Designing a minibinder against threonylcarbamoyl-AMP synthase

A phenylalanine in a loop near the C-terminus is the landmark of this site on threonylcarbamoyl-AMP synthase from Shewanella amazonensis. A helical minibinder of 69 residues starts with its second and third helices resting against that aromatic ring.

Target sequence: MLQVTPSQISGIIESGGVVAYPTEAVYGLGCDPDNDTAIQKLLAVKQRPWEKGLILIASSFDQLKPYIDLSRVTEAQLQAAFDKWPGPFTFVIPAKADVSPMLRGCFDTIAVRVSAHQDVRAMCYACQKPLVSTSANLAGEQPALTLAEVQTQLGDKIDAVVLGALGQSCQPSTIIDIQTGHIFRQG

Starting binder sequence: SAERIRRFAAEQQAEFDGLGTPEEKVRLAGALQALFRAMVAAGELSEEEQEAFQRLLHSLMDDIYATNN

The predicted pose of the binder on its target:
Amino acid sequence: MLQVTPSQISGIIESGGVVAYPTEAVYGLGCDPDNDTAIQKLLAVKQRPWEKGLILIASSFDQLKPYIDLSRVTEAQLQAAFDKWPGPFTFVIPAKADVSPMLRGCFDTIAVRVSAHQDVRAMCYACQKPLVSTSANLAGEQPALTLAEVQTQLGDKIDAVVLGALGQSCQPSTIIDIQTGHIFRQG
Amino acid sequence: SAERIRRFAAEQQAEFDGLGTPEEKVRLAGALQALFRAMVAAGELSEEEQEAFQRLLHSLMDDIYATNN
């Protein structure tokens, strides 16, 4: 497992690497959202069924537009997301028809977030795209909170960890359906 | 009426609990979520009916969004 800075991550992502990185509350695990082989590698590490889908984390809403079917969302619904972003809020939004099942799972929606975390923003800017995001843990284990925990759980299973600090959140993100306002998870 | 939605929700909860694989459970939960979105968009649910349906969705989606994100 390589240890890299946020600015050094783009080459690893472009090569299909699976990486751990600090977020607001826990370490995240991610890869290139446009590379199905990389996504399948990430899912295998977690023993996660593809049917559950994955989250995209981005530095801006513009990075998320290629994955979202905006024709199925009202201006008021989008404004509700913009009132919370950047921030620890994940919205479940109608996905474009061509979004990979490996990202959206068995849903016609995709879960997306614009993060306020400086290292996450730096990584997404360096990559010029969003990253896949899930918690950095093996199946049934707790999410890693430190570099040492990432090394212990994941060090022989992933390609890199991004050096940095967790944010100040104690909770995972709140998850909201953009169309109904239903809260699936309260952060 | 909200009673009909509560009965439907109880039936769907029972079906969900009887499914043999996590994959089948996720598929049922996703189908019910899509149904709820369609019914809300069509104006077919009162506020009380929406709350009853949302309680079902919360119960089913817990495993999907709880710990591995």
């Amino acid at each position: 497992m390589l240890q890299v800075t946020p600015s050094q991550i783009s080459g690893i992502i472009e090569s299909g690497g699976v990486v751990a990185y600090p977020t607001e509350a826990v370490y995240g695990l991610g890869c290139d959202p446009d590379n199905d082989t990389a996504i399948q590698k990430l899912l295998a590490v977690k023993q996660r069924p593809w049917e559950k889908g994955l989250i995209l984390i981005a530095s801006s809403f513009d990075q998320l537009k290629p994955y979202i079917d905006l024709s199925r969302v009202t201006e008021a619904q989008l404004q509700a997301a913009f009132d919370k972003w950047p921030g620890p809020f994940t919205f479940v939004i109608p996905a474009k028809a061509d979004v990979s099942p490996m990202l959206r799972g068995c849903f016609d929606t995709i879960a997306v977030r614009v993060s306020a975390h400086q290292d996450v923003r730096a990584m997404c800017y360096a990559c010029q795209k969003p990253l896949v995001s899930t918690s950095a843990n093996l199946a049934g284990e707790q999410p890693a909170l430190t570099l040492a925990e990432v090394q212990t759980q994941l060090g022989d299973k992933i390609d890199a960890v991004v050096l940095g600090a967790l944010g100040q959140s104690c909770q995972p993100s709140t998850i909201i359906d953009i169309q109904t306002g239903h809260i699936f998870r309260q952060g | 009426s909200a009673e009909r939605i509560r009965r439907f929700a109880a039936e769907q909860q029972a079906e969900f609990d009887g499914l043999g694989t996590p994959e089948e459970k996720v598929r049922l939960a996703g189908a019910l979520q899509a149904l709820f979105r369609a019914m809300v968009a069509a104006g077919e649910l009162s506020e009380e009916e929406q709350e009853a349906f949302q309680r079902l969705l919360h119960s089913l989606m817990d495993d999907i969004y709880a710990t591995n994100n």

All structures and binding effects described here come from computation, and none has been measured in the laboratory.

The landmark is target F184, which meets binder Q33, M61 and Y65. Nearby, target F107 touches binder V26, M61 and I64. Charged residues surround these rings: binder R37 forms salt bridges with target D108 and D177, while binder E23 lies close to target E51. In the binder's C-terminal loop, T67 makes a backbone hydrogen bond to target S135. Each round modifies the baseline, meaning the best design so far.

Round 1. E23->Q replaces a glutamate in helix 2 that lies against the similarly negative target E51. Predicted binding is essentially unchanged, and the baseline stays. The neutral glutamine touches target P49 and E51. Removing a like-charge pair can help an interface, but here the repulsion is probably weak, perhaps because water screens it.

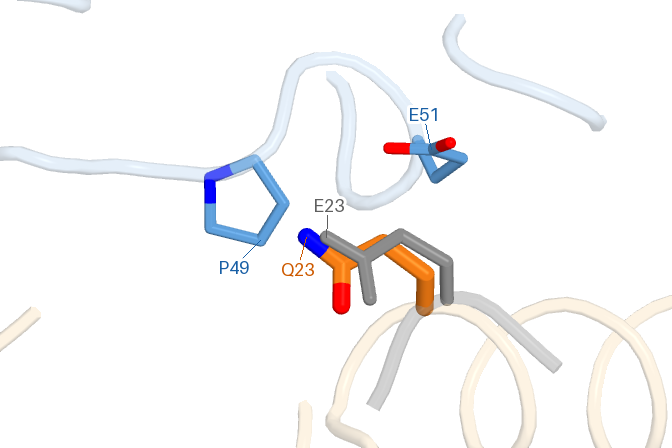
E23->Q beside target P49 and E51, with the old side chain in gray, the new one in orange and target residues in blue. In every panel, a dashed line is a polar contact in that particular model; the discussion ignores those that don't recur across predictions.

Round 2. Q54->S shortens a helix 3 side chain that rests on target H182. Computed binding holds about level, so Q54 remains. Serine keeps the contact and adds hydrogen bonds to H182. Such bonds replace others made with water, which may explain why they bring no clear net gain.

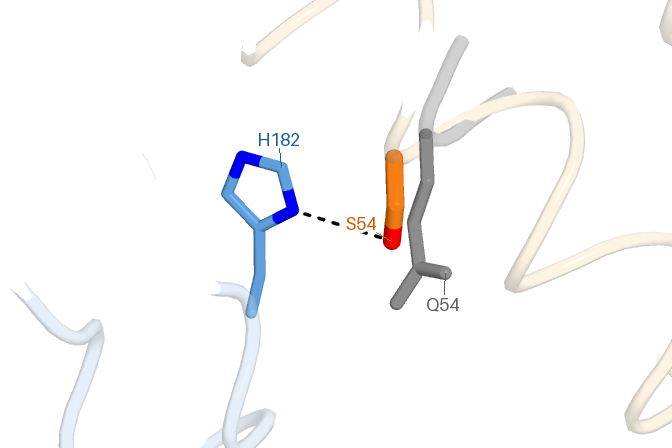
Q54->S shown with target H182.

Round 3. V26->P + R27->I alters neighbors in helix 2, where V26 touches target E51, K52, C106 and F107, and R27 touches C106. The pair is predicted to impair binding and is discarded. The binder can no longer be placed reliably on the target, so there are no new contacts to read. Proline lacks the backbone amide hydrogen and may distort the helix, but its effect cannot be separated from that of the isoleucine.

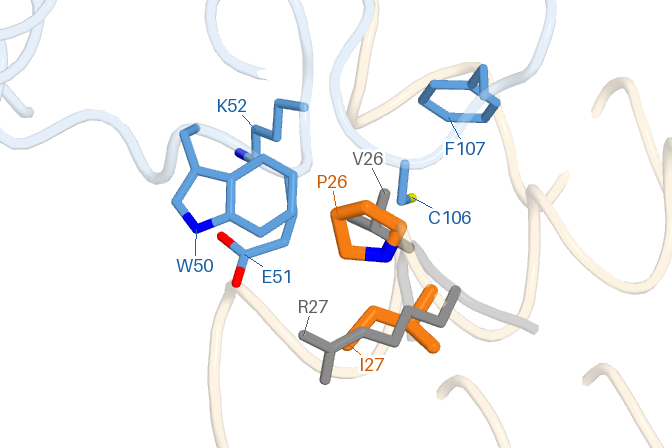
V26->P + R27->I shown with target W50, E51, K52, C106 and F107.

Round 4. E15->V changes a helix 1 residue that has no persistent contact with the target. The substitution is computed to be roughly neutral and is not kept. Valine does not engage the target either, which is the likely reason that so different a side chain matters so little.

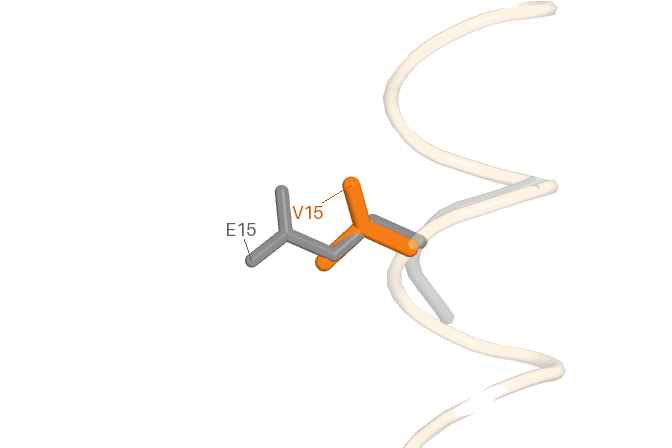
E15->V, with no target residue near enough to be drawn.

Round 5. G18->R + M61->F combines a helix 1 position lacking stable target contacts with a helix 3 methionine lying against target F107 and F184. The modelled interface improves, and both substitutions enter the baseline. R18 makes no lasting contact, while F61 meets the same two phenylalanines. A rigid aromatic ring plausibly fits them better than flexible methionine does. However, replacing glycine could also steady helix 1, so neither substitution can take the credit alone.

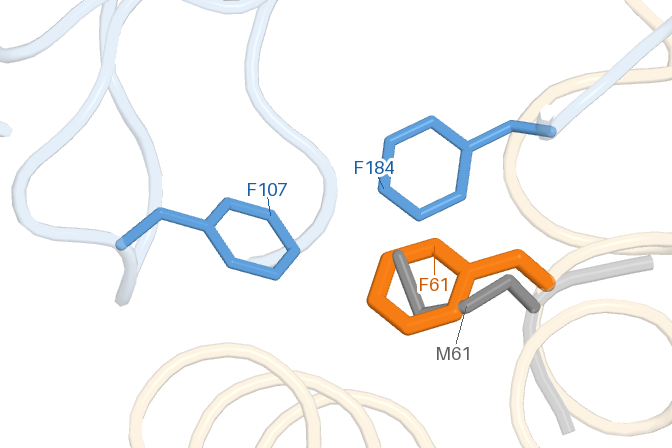
M61->F shown with target F107 and F184.

Round 6. V26->L enlarges a helix 2 residue that, in this baseline, touches target E51, K52 and F107. Predicted binding hardly moves, and valine stays. Leucine retains E51 and K52 but loses F107. The binder also shifts, gaining hydrogen bonds to target K52 and N137 and giving up one to R185, so gains and losses may roughly cancel.

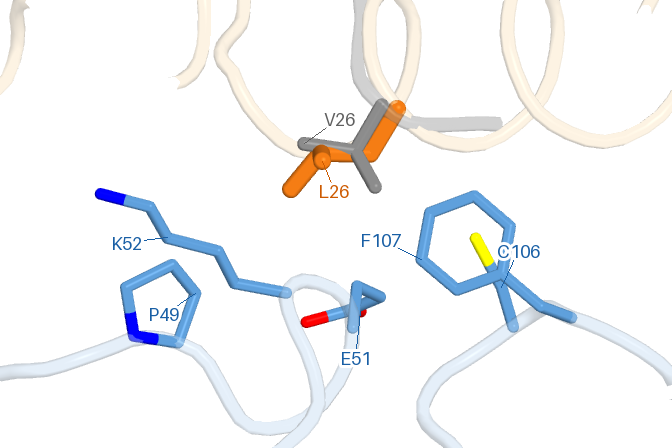
V26->L among target P49, E51, K52, C106 and F107.

Round 7. E23->Q returns, now in a baseline where the glutamate touches target P49 as well as E51. Once more computed binding is about the same, and E23 is retained. Glutamine preserves both contacts, and nothing changes elsewhere. Seeing this in two backgrounds strengthens the inference that the neighboring negative charges cost little.

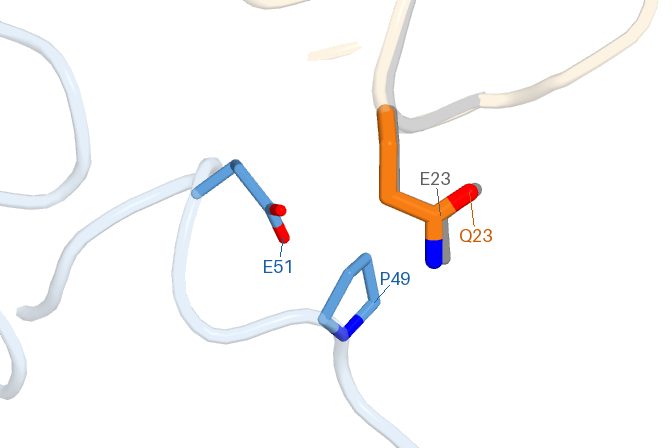
E23->Q shown with target P49 and E51.

Round 8. Q33->V exchanges the polar helix 2 residue resting on target F184 for a small, branched hydrocarbon. Computed binding goes up sharply, and this design becomes the baseline. Valine still touches F184 and binder P22 gains contact with target P49, while salt bridges from binder R27 to target E51 and from binder R37 to target D108 disappear. The contacts alone do not explain so large a gain. A likely reason is that burying an amide beside F184 means stripping away its water, a cost that valine avoids.

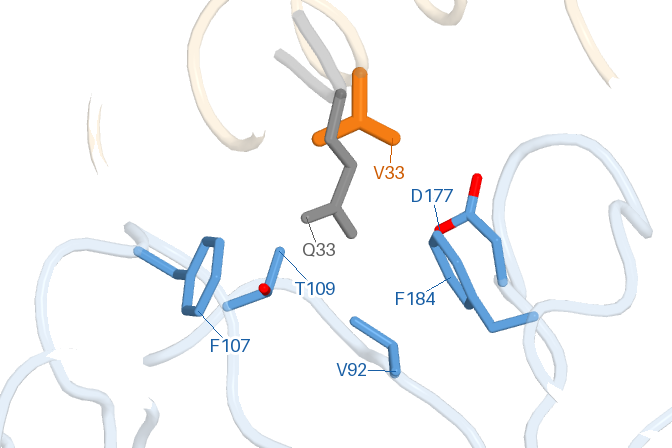
Q33->V among target V92, F107, T109, D177 and F184.

Round 9. V33->Q + M39->R restores glutamine where valine meets target F184 and changes a helix 2 methionine with no regular target partner. The modelled interface deteriorates greatly, and the baseline stands. Q33 touches F184 and hydrogen-bonds to target D177, both salt bridges return, and R39 finds no consistent partner. Round 8 makes glutamine the likely cause, although this pair cannot reveal what R39 contributes.

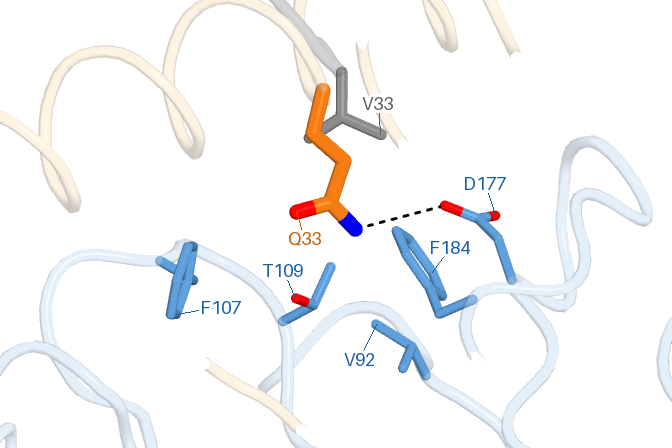
V33->Q among target V92, F107, T109, D177 and F184.

Round 10. T67->E puts a negative charge in the C-terminal loop, where threonine makes backbone hydrogen bonds to target T134 and S135. It is computed to be favorable and is carried forward. Glutamate keeps those bonds, pairs its backbone with that of S135 and forms a salt bridge with target K46. Binder N69 also gains a backbone bond with target S173. The longer, acidic side chain probably helps anchor the loop by reaching the lysine.

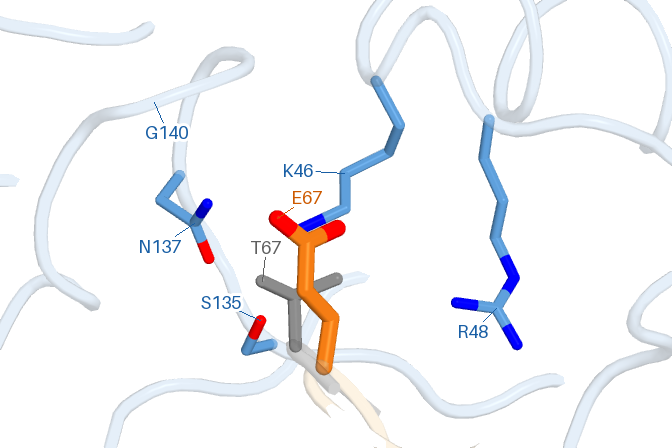
T67->E shown with target K46, R48, S135, N137 and G140.

Round 11. V33->Q, this time alone, replaces the valine lying against target F184. Predicted binding is greatly reduced, so V33 stays. Glutamine again touches F184 and bonds to target D177, and the salt bridges to target E51 and D108 reappear. This substitution is therefore enough for a large loss without R39. The added polar contacts apparently cannot repay the cost of putting an amide in a hydrophobic spot.

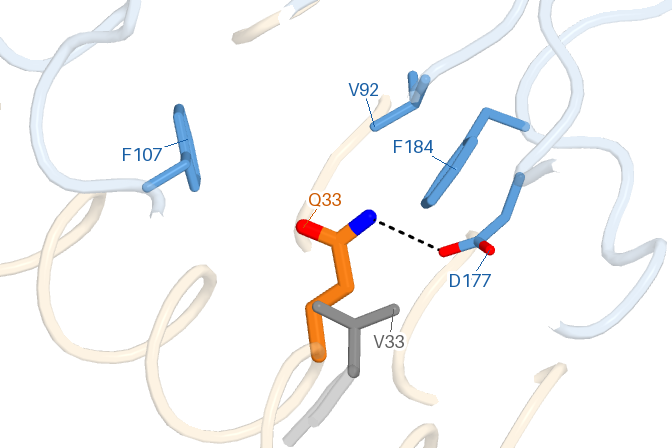
V33->Q shown with target V92, F107, D177 and F184.

Round 12. N68->L changes a loop asparagine that hydrogen-bonds to target R48, touches I55 and makes a backbone bond to R185. It is predicted to improve binding slightly and joins the baseline. Leucine keeps the R185 bond and nestles against target R48, L54 and I55. Binder I64 and A66 gain backbone bonds to R48, and binder D63 forms a salt bridge with target K52. Better nonpolar packing may be partly offset by the loss of the loop's backbone bonds with target T134 and S173.

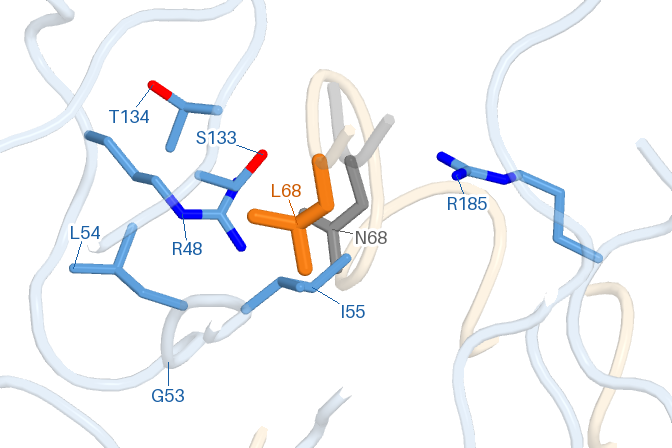
N68->L among target R48, G53, L54, I55, S133, T134 and R185.

Round 13. L68->D places a carboxylate where leucine contacts target R48, L54 and I55. Computed binding goes down, and leucine is retained. Aspartate forms a salt bridge with R48 and keeps the I55 and R185 contacts, but it loses L54, and the bridge between binder D63 and target K52 breaks. Taken together, asparagine, leucine and aspartate suggest that nonpolar packing suits this position better than pairing with the arginine's charge.

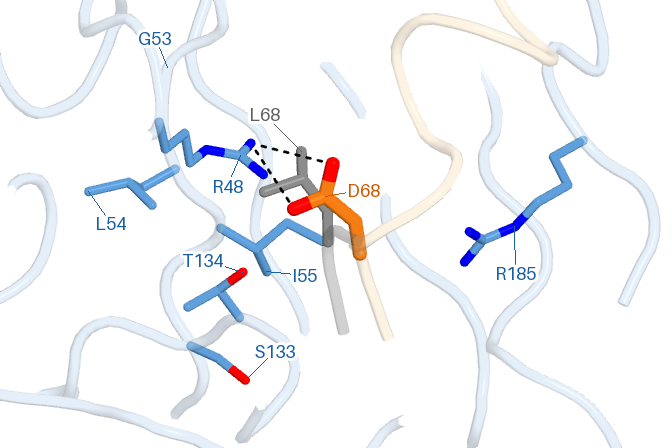
L68->D among target R48, G53, L54, I55, S133, T134 and R185.

Round 14. Y65->R replaces the helix 3 tyrosine that lies against target I175 and F184 and makes a backbone bond to R185. The substitution is computed to be strongly unfavorable and is dropped. No dependable bound arrangement emerges, so arginine's contacts are unknown. Presumably, trading a broad ring for a flexible, charged chain removes packing that holds the binder on this hydrophobic patch.

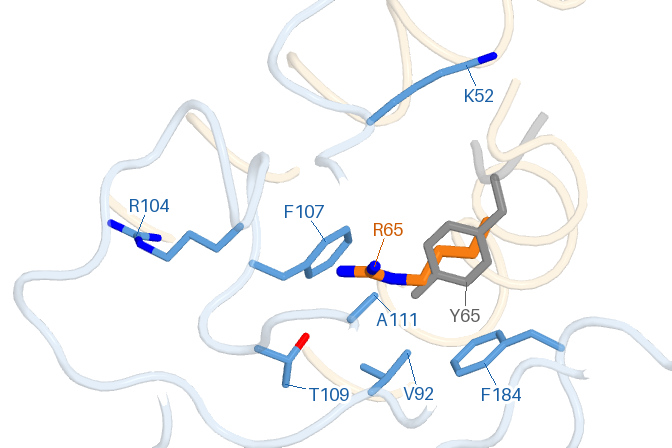
Y65->R shown with target K52, V92, R104, F107, T109, A111 and F184.

The best design overall is the baseline from round 12, carrying G18->R + Q33->V + M61->F + T67->E + N68->L. Its predicted binding is far better than that of the starting design, and its interface is modelled with confidence.

Final binder sequence: SAERIRRFAAEQQAEFDRLGTPEEKVRLAGALVALFRAMVAAGELSEEEQEAFQRLLHSLFDDIYAELN

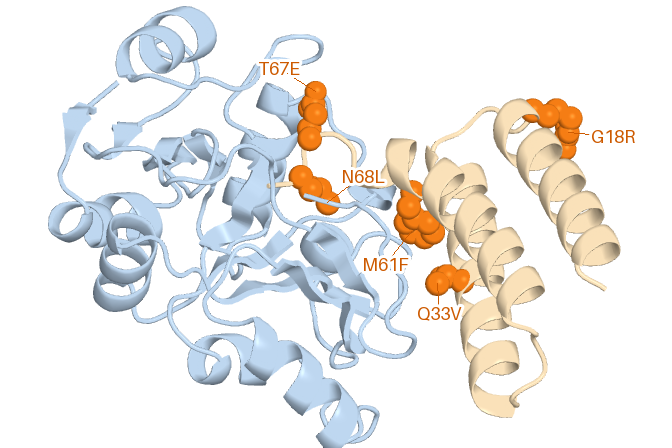
The final complex, with the target in pale blue, the binder in pale orange and side chains that differ from the start as orange spheres.

The predictions favor a binder that covers target F184, F107 and I175 with hydrophobic side chains. The clearest preferences are for small, nonpolar valine at binder position 33 and aromatic tyrosine at 65. Phenylalanine at 61 fits this picture, though it is tested only together with R18. In the binder's C-terminal loop, the predictions favor an acidic residue at 67 that reaches target K46 and, more mildly, leucine at 68 against target R48, L54 and I55.

They argue against glutamine at binder position 33, arginine at 65, aspartate at 68, and the combination of proline at 26 with isoleucine at 27. The single substitutions tried at 15, 23, 26 and 54 make little computed difference. On this target, an extra hydrogen bond or salt bridge appears to be a poor trade when it displaces a well-placed nonpolar side chain.